Target, a Cryobacterium flavodoxin: MDSFVRHIRKVEPVRVAVVCASHYGATRGIAERIAAELALAGLTVRVYDAAEPPHAEDVAGVDAFVIGSAVYMGHWLRDATTFVRRYQPTLLEHPVWLFSSGPLGTPATDAEATDILADTVPAEIIDFDSTVRPVGHRVFFGAIDPDSLSLAHRTIRRFPGAAEKIPAGDFRDWPQVEAWAREIARSLVKPAA

Starting 63-residue minibinder: MTVEEKFNQIIDYFKERFDLTFKDAEVWYSELDELEKEEGEDNISPESIREFKERFENYLKRR

Backbone model:
């Protein structure tokens, strides 16, 4: 027994839960791309839908959280805010990154894209800054599946200028999503100094 | 009259009374999407439509 005991322990893989709320799958796609980048960096990652959140036992082994939601009218979806508030004590004890998916369309310049993303900060982020203390929050462009036009989508086109501002399509900036995920990974796999 | 036509009439009603913006369209989208998920497009009742109109009008007055 004693001669086979190793005092040097292997570093356990960092476990990351990626939790997202999405109406049309755009935010889930972003969550999955983040998870893929984190996994490439050697992290153990699982993606959850906030509507079918991880059980307490699943949360209890997690070292870090990435939580995102689609944004409507300046607000995260209820499933995502419910998850954050339910697990607030646990989230406060671990590094948490937040992301939001909302803006649509193709900005003409990087400066225009930056302005649009800065203007799309959900109201919940202010509260979460104090109650969860996330490492950071990032906004990404989203997508609307043209094959799933809802009553809401069909009627808003009657608002002045809305059809041009809520185009159907996929406007996600995958390089930006991937870069952000790699930034998270570097933070989590940083060697102890 | 279809449910969509009824909601379009409500939008026209508000366009005559308020200076509608894109942010208002986002409120409309979020509220109607939730109603549609709760009741189903084909089953949205006249009472739910009336209540929706009242809620949206209150939002427009308070924004």
């Amino acid at each position: 027994m004693d001669s086979f005991v190793r005092h040097i322990r292997k570093v356990e893989p960092v476990r990351v839960a990626v939790v997202c709320a999405s109406h049309y799958g755009a935010t889930r796609g972003i969550a999955e791309r983040i998870a893929a980048e984190l996994a490439l960096a050697g992290l153990t990652v699982r993606v959850y839908d906030a509507a079918e959140p991880p059980h307490a036992e699943d949360v209890a082994g997690v070292d870090a959280f990435v939580i995102g939601s689609a944004v409507y009218m300046g607000h995260w979806l209820r499933d995502a805010t419910t998850f954050v508030r339910r697990y607030q004590p646990t989230l406060l004890e671990h590094p948490v990154w937040l992301f939001s998916s909302g803006p649509l369309g193709t900005p003409a310049t990087d400066a225009e894209a930056t302005d649009i993303l800065a203007d799309t900060v959900p109201a919940e982020i202010i509260d979460f800054d104090s109650t969860v203390r996330p490492v950071g929050h990032r906004v990404f462009f989203g997508a609307i599946d043209p094959d799933s036009l809802s009553l809401a989508h069909r009627t808003i086109r009657r608002f002045p200028g809305a059809a041009e501002k809520i185009p159907a399509g996929d406007f996600r900036d995958w390089p930006q999503v991937e870069a952000w995920a790699r930034e998270i990974a570097r933070s989590l796999v940083k060697p102890a100094a | 009259m279809t449910v969509e036509e009824k909601f379009n009439q409500i939008i026209d009603y508000f366009k005559e009374r308020f200076d509608l913006t894109f942010k208002d369209a986002e409120v409309w989208y979020s509220e109607l999407d939730e109603l549609e998920k709760e009741e189903g497009e084909d089953n949205i009742s006249p009472e739910s439509i009336r209540e929706f109109k009242e809620r949206f009008e209150n939002y427009l007055k308070r924004r």

The site included the target's helical stretch from L151 to R158, nearby F159, A162, K165 and I166, and loops carrying H23, Y24, Y72 and M73. The binder met it mainly through helices 1 and 2. Residues numbered above 63 are the target's, and lower numbers are the binder's unless marked otherwise. All structures here were modeled, so every binding effect is a prediction, not a measurement.

## Step 1: N8F/I11L/A25M/E26D

In helix 1, N8 touched R158, and I11 touched T155, R158 and F159. In helix 2, A25 met F159 and E26 met M73. Predicted affinity held steady, so the start remained the working design. F8 added T155 and M25 added I156, but L11 only grazed T155 and the D12–R158 salt bridge disappeared. Gains and losses may have canceled.

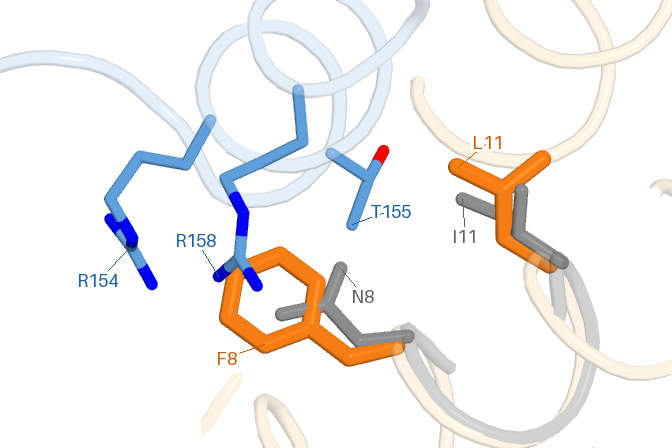
N8F/I11L near target R154, T155 and R158, with old side chains gray, new ones orange and target residues blue. Only one of the repeated predictions is pictured each time, with dashes for its possible hydrogen bonds; a bond that most other predictions lack is treated as absent in the text.

## Step 2: D12→N/D24→G/W28→H

D12 paired with R158, D24 brushed F159, and W28 lay against T155 and F159, hydrogen-bonding to T155. The variant badly underperformed in silico and had no reliable pose. Losing a charge, shrinking a ring and putting flexible glycine in a helix could each have contributed.

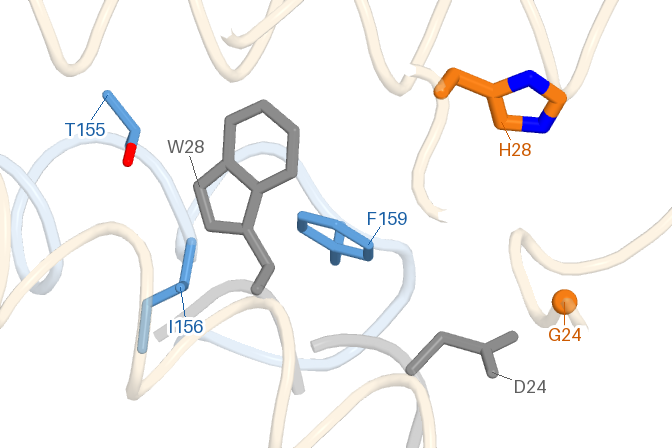
W28→H/D24→G with target T155, I156 and F159.

## Step 3: N8→S/F22→D/L32→Y/E36→D

N8 touched R158, while F22 rested on A162, K165 and I166. L32 contacted L151 and A152, and E36 lay along S150 and L151, bonding to the L151 backbone. Predicted affinity fell sharply, and the binder could not be placed confidently. Aspartate seems ill suited to F22's largely nonpolar patch, though it was not tested alone.

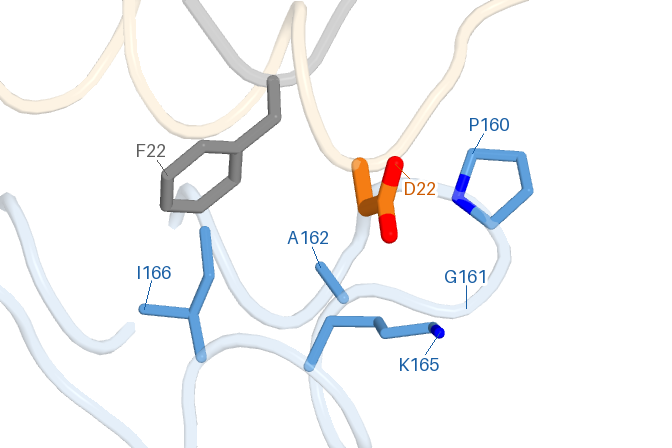
F22→D with target P160, G161, A162, K165 and I166.

## Step 4: V3→L/E26→V/Y29→V/E36→G

V3 grazed L151, E26 met M73, and E36 held the L151 backbone. Y29 sat among Y72, A152, H153 and I156 and hydrogen-bonded to target Y24. This combination underperformed in silico, with an uncertain pose. Valine probably could not fill the ring's space, and valine and glycine both favor helices poorly.

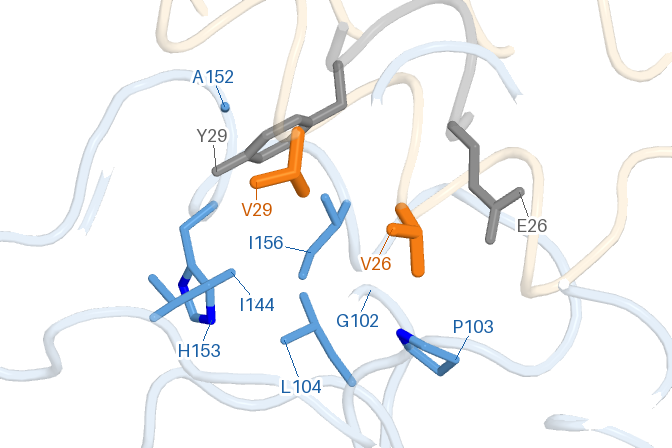
Y29→V/E26→V with target residues including A152, H153 and I156.

## Step 5: F7→M/D24→E/E36→L

F7 and E36 both leaned on L151, and D24 skimmed F159. Predicted affinity was essentially unchanged, and the working design stayed. M7 made only glancing contact, and E24 behaved like D24. L36 still met L151 without the backbone hydrogen bond, suggesting that a nonpolar side chain could serve there.

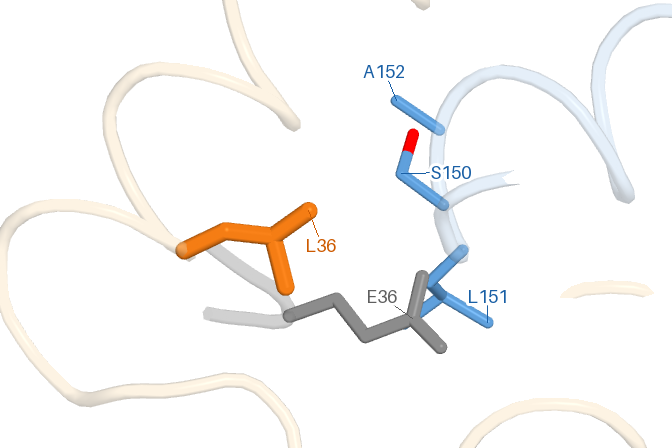
E36→L with target S150, L151 and A152.

## Step 6: Y29→L/L32→K

Both helix 2 residues touched A152, with Y29 extending to Y72, H153 and I156, and L32 to L151. In silico, the pair underperformed by a wide margin, yielding no trustworthy pose. Removing a ring and placing a charge against nonpolar surface were both plausible costs.

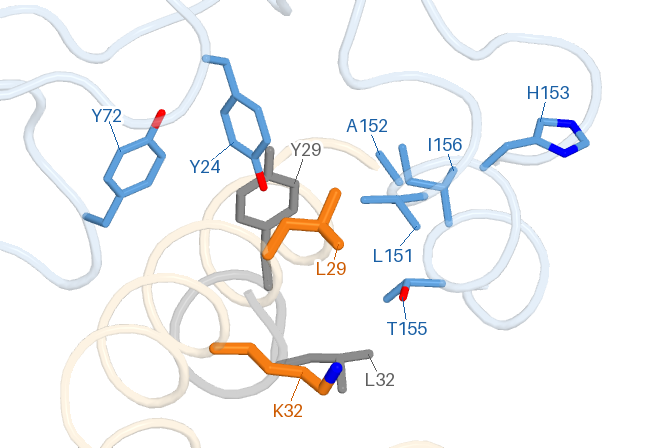
Y29→L/L32→K with target residues including Y72, L151, A152 and I156.

## Step 7: K37→Y/I44→V

K37, in helix 2, barely reached target H23, and loop residue I44 barely reached L151. Predicted affinity rose, and this became the working design. Y37 settled against target H23, while V44 made no lasting contact. D33 gained Y72 and a hydrogen bond to target Y24, as Y29 lost its own. Better coverage of these loops likely helped.

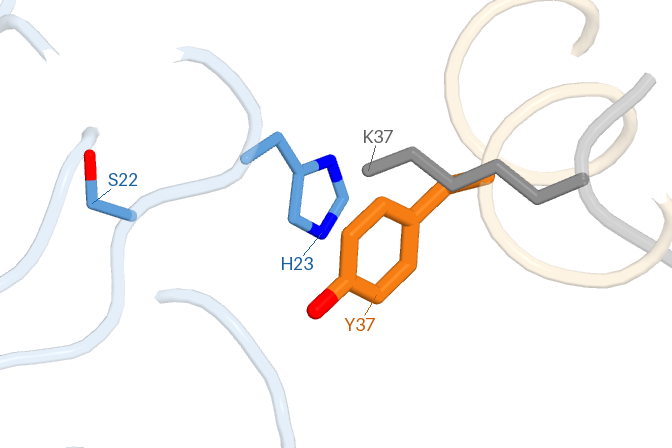
K37→Y with target S22 and H23.

## Step 8: K23→H/Y29→F/E36→L

K23 by now had no stable partner. Y29 contacted Y72, A152, H153 and I156, and E36 bonded to the backbone of L151 and A152. The variant outperformed the working design in silico and replaced it. F29 kept those neighbors, L36 covered L151 and A152, and the binder's H23 grazed M73. Shedding polar groups against a largely nonpolar surface may explain the gain.

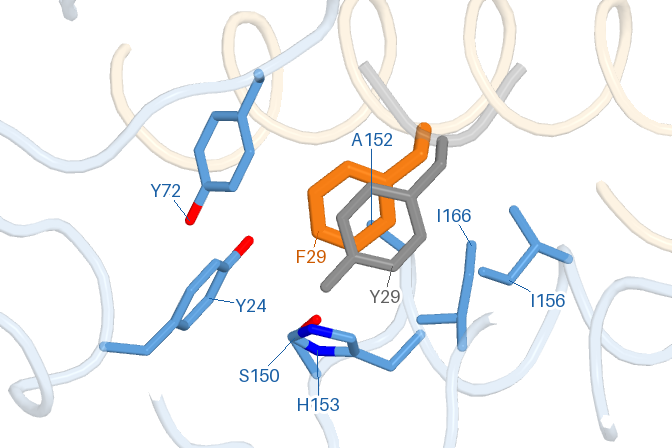
Y29→F with target residues including Y72, A152, H153 and I156.

## Step 9: N8→D/A25→G/W28→F/S30→L

N8 touched R158, A25 touched F159, and S30 skimmed Y72 and M73. W28 spanned T155, I156 and F159. Predicted affinity hardly moved, so none of these mutations was kept. D8 formed a salt bridge with R158 and L30 met M73, but F28 lacked the T155 hydrogen bond and I156 contact, and G25 made little contact. These effects perhaps offset each other.

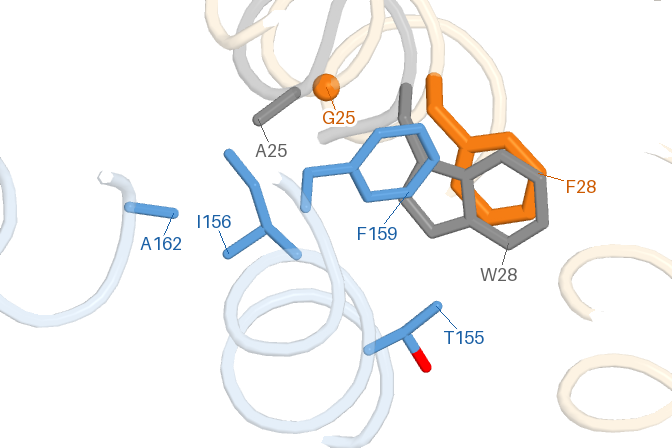
W28→F/A25→G with target T155, I156, F159 and A162.

## Step 10: E4→A/N8→D/S30→L/S48→H

E4 touched L151 and formed a salt bridge with R154. N8 lay against R158, S30 skimmed Y72 and M73, and S48, in helix 3, had no steady partner. Predicted affinity rose, and all four mutations entered the working design. D8 again paired with R158 and L30 with M73, while A4 barely met the target and H48 stayed clear. The shared pair may have paid off with W28 and A25 intact, although A4 or H48 could also have contributed.

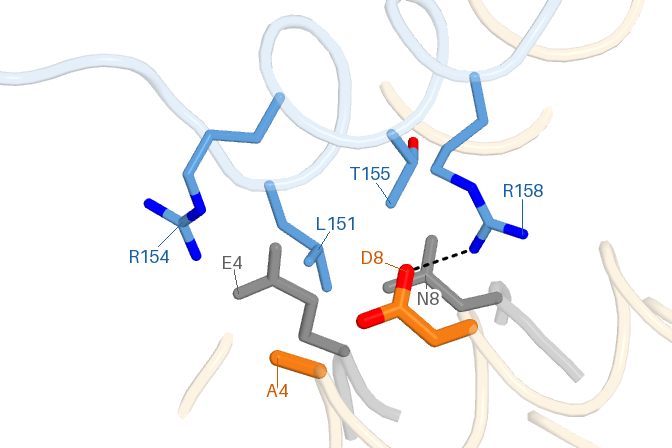
E4→A/N8→D with target L151, R154, T155 and R158.

## Step 11: F7→L/D8→Q

In helix 1, F7 rested on L151 and D8 paired with R158. The result underperformed in silico and was dropped. L7 touched L151 and T155, while Q8 hydrogen-bonded to R158. A neutral amide probably substituted poorly for the charge pair, though W28 also lost I156 and L32 lost L151.

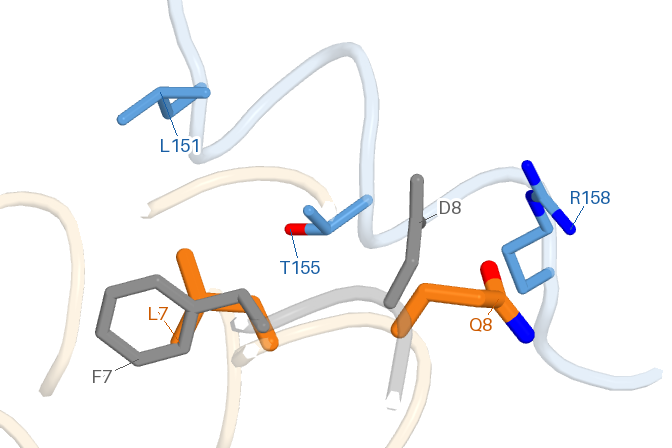
D8→Q/F7→L with target L151, T155 and R158.

## Step 12: I11→L/L20→N/F22→H/F29→L

I11 and loop residue L20 both contacted F159. F22 covered A162, K165 and I166, and F29 sat between Y72 and the target helix. Predicted affinity fell steeply, and no convincing pose emerged. Two nonpolar contacts had turned polar, and position 29 had again lost its ring, so several causes were possible.

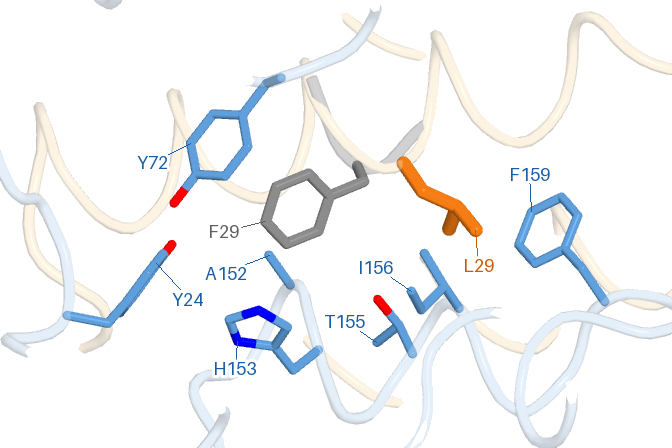
F29→L with target residues including Y72, A152, H153 and I156.

## Step 13: D8→W/L32→Y/D33→S

D8 paired with R158, L32 touched L151 and A152, and D33 hydrogen-bonded to target H23 and Y24. This variant underperformed severely in silico, leaving its placement unresolved. Both acidic anchors were gone, and tyrosine, also tried in step 3, may be too bulky at 32.

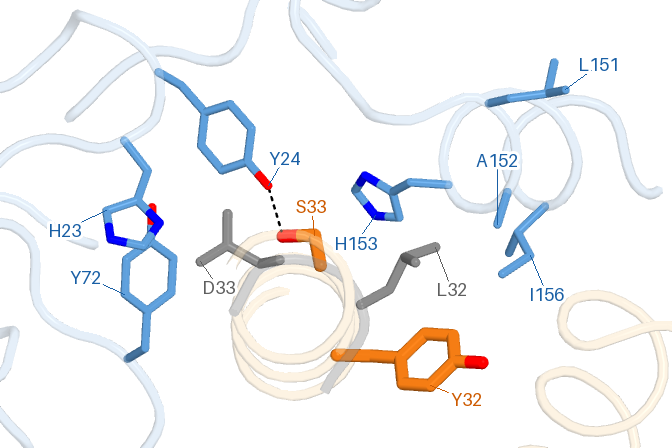
D33→S/L32→Y with target residues including H23, Y24, L151 and A152.

## Step 14: A4→I/H23→F/F56→N

A4 grazed L151 and R154, the binder's H23 grazed M73, and F56 reached F159 from helix 3. A large fall in predicted affinity followed, without a dependable pose. Asparagine at 56 may have weakened the packing around F159 or the binder's own core.

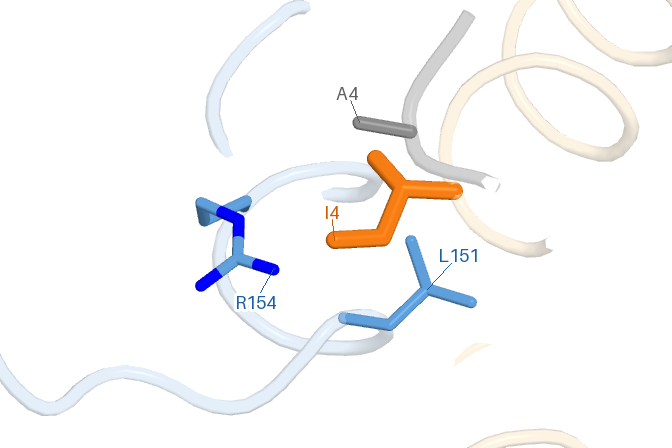
A4→I with target L151 and R154.

## Step 15: A25→G/F29→Y/Y37→E

A25 touched I156 and F159, and F29 touched Y72, A152, H153 and I156. Y37 lay on target H23 and by now hydrogen-bonded to D79. Predicted affinity fell a long way. G25 made little contact, Y29 missed Y72, E37 lost hold of the target, and the E38–R78 salt bridge vanished. Glutamate near acidic D79 was a plausible liability.

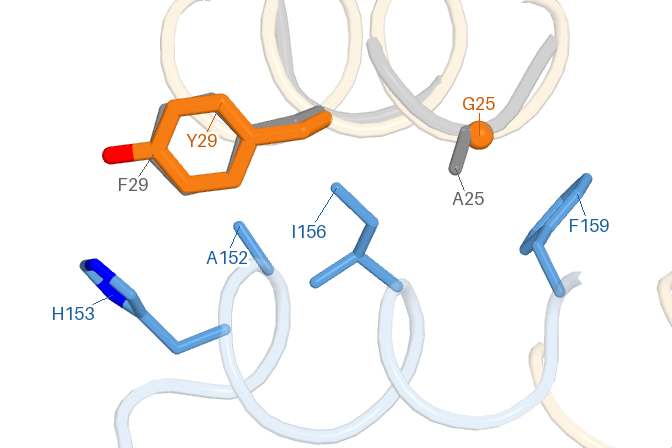
F29→Y/A25→G with target A152, H153, I156 and F159.

## Step 16: D24→L/E26→W/E34→D

Along helix 2, D24 touched F159, E26 touched M73, and E34 paired with R78. The variant greatly underperformed in silico, and its pose was unreliable. Tryptophan may have crowded M73, or the shorter aspartate may have missed R78, but no contacts were available to decide.

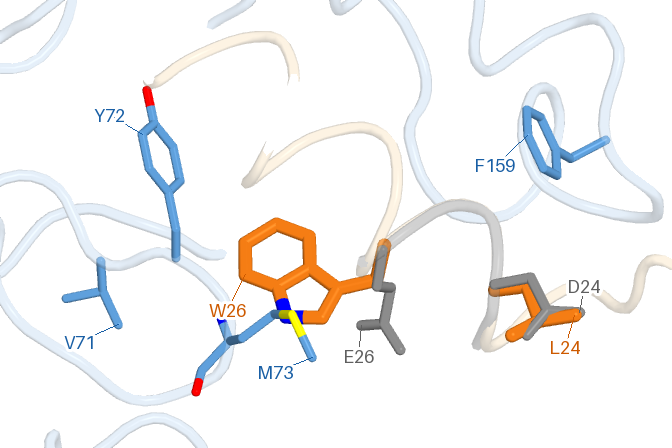
E26→W/D24→L with target V71, Y72, M73 and F159.

## Step 17: F29→Y/L30→A/Y37→E

F29 sat between Y72 and the target helix, L30 covered M73, and Y37 bridged target H23 and D79. Predicted affinity fell markedly. Y29 kept F29's neighbors, but A30 left M73, and E37 bonded to target H23 without engaging D79. D33 also lost its bond to target Y24. Weaker loop contacts likely mattered, although Y29 and E37 were never separated.

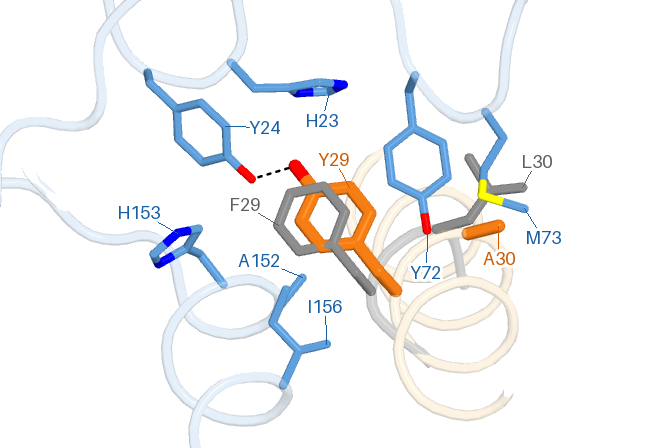
F29→Y/L30→A with target residues including H23, Y24, Y72 and M73.

## Step 18: F22→Y/A25→L/Y37→F

F22 contacted A162, K165 and I166, A25 contacted I156 and F159, and Y37 engaged target H23 and D79. In silico, this set underperformed heavily. Y22 retained only K165 and L25 only F159, suggesting a poorer fit for the larger side chains. F37 stayed on target H23 but had no hydroxyl for D79.

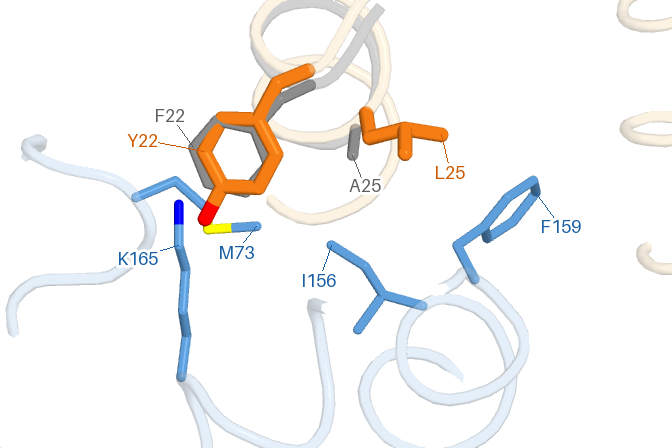
F22→Y/A25→L with target M73, I156, F159 and K165.

## What the target wants

The best design came from step 10 and carried the mutations of steps 7, 8 and 10. It far outperformed the start in silico, with a confidently modeled interface.

Final sequence: MTVAEKFDQIIDYFKERFDLTFHDAEVWFLELDELLYEEGEDNVSPEHIREFKERFENYLKRR

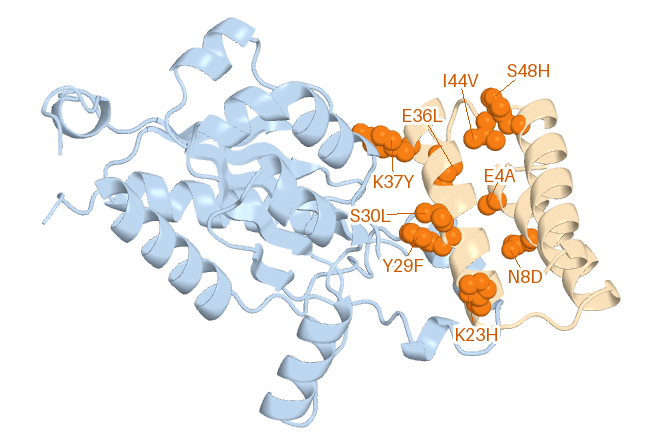
The final complex, with the target pale blue, the binder pale orange and side chains that differ from the start as orange spheres.

The predictions favor a nonpolar center. I11, L20, A25, W28 and F56 gathered around F159, and F22 covered A162 and I166. F7, L32 and L36 met L151, L30 met M73, and F29 placed a ring between Y72 and the target helix. Around this center they favor matched polar groups: acids at 8 and 12 for R158, D33 for target H23 and Y24, glutamates at 34 and 38 for R78, and tyrosine at 37 for target H23 and D79. The salt bridge from position 4 appeared dispensable.

The predictions disfavor combinations with an aliphatic residue at 29, a polar replacement at 22 or 56, lysine or tyrosine at 32, a neutral residue in place of D8, or loss of tyrosine at 37. Because every step changed several residues, these preferences remain inferences about individual positions.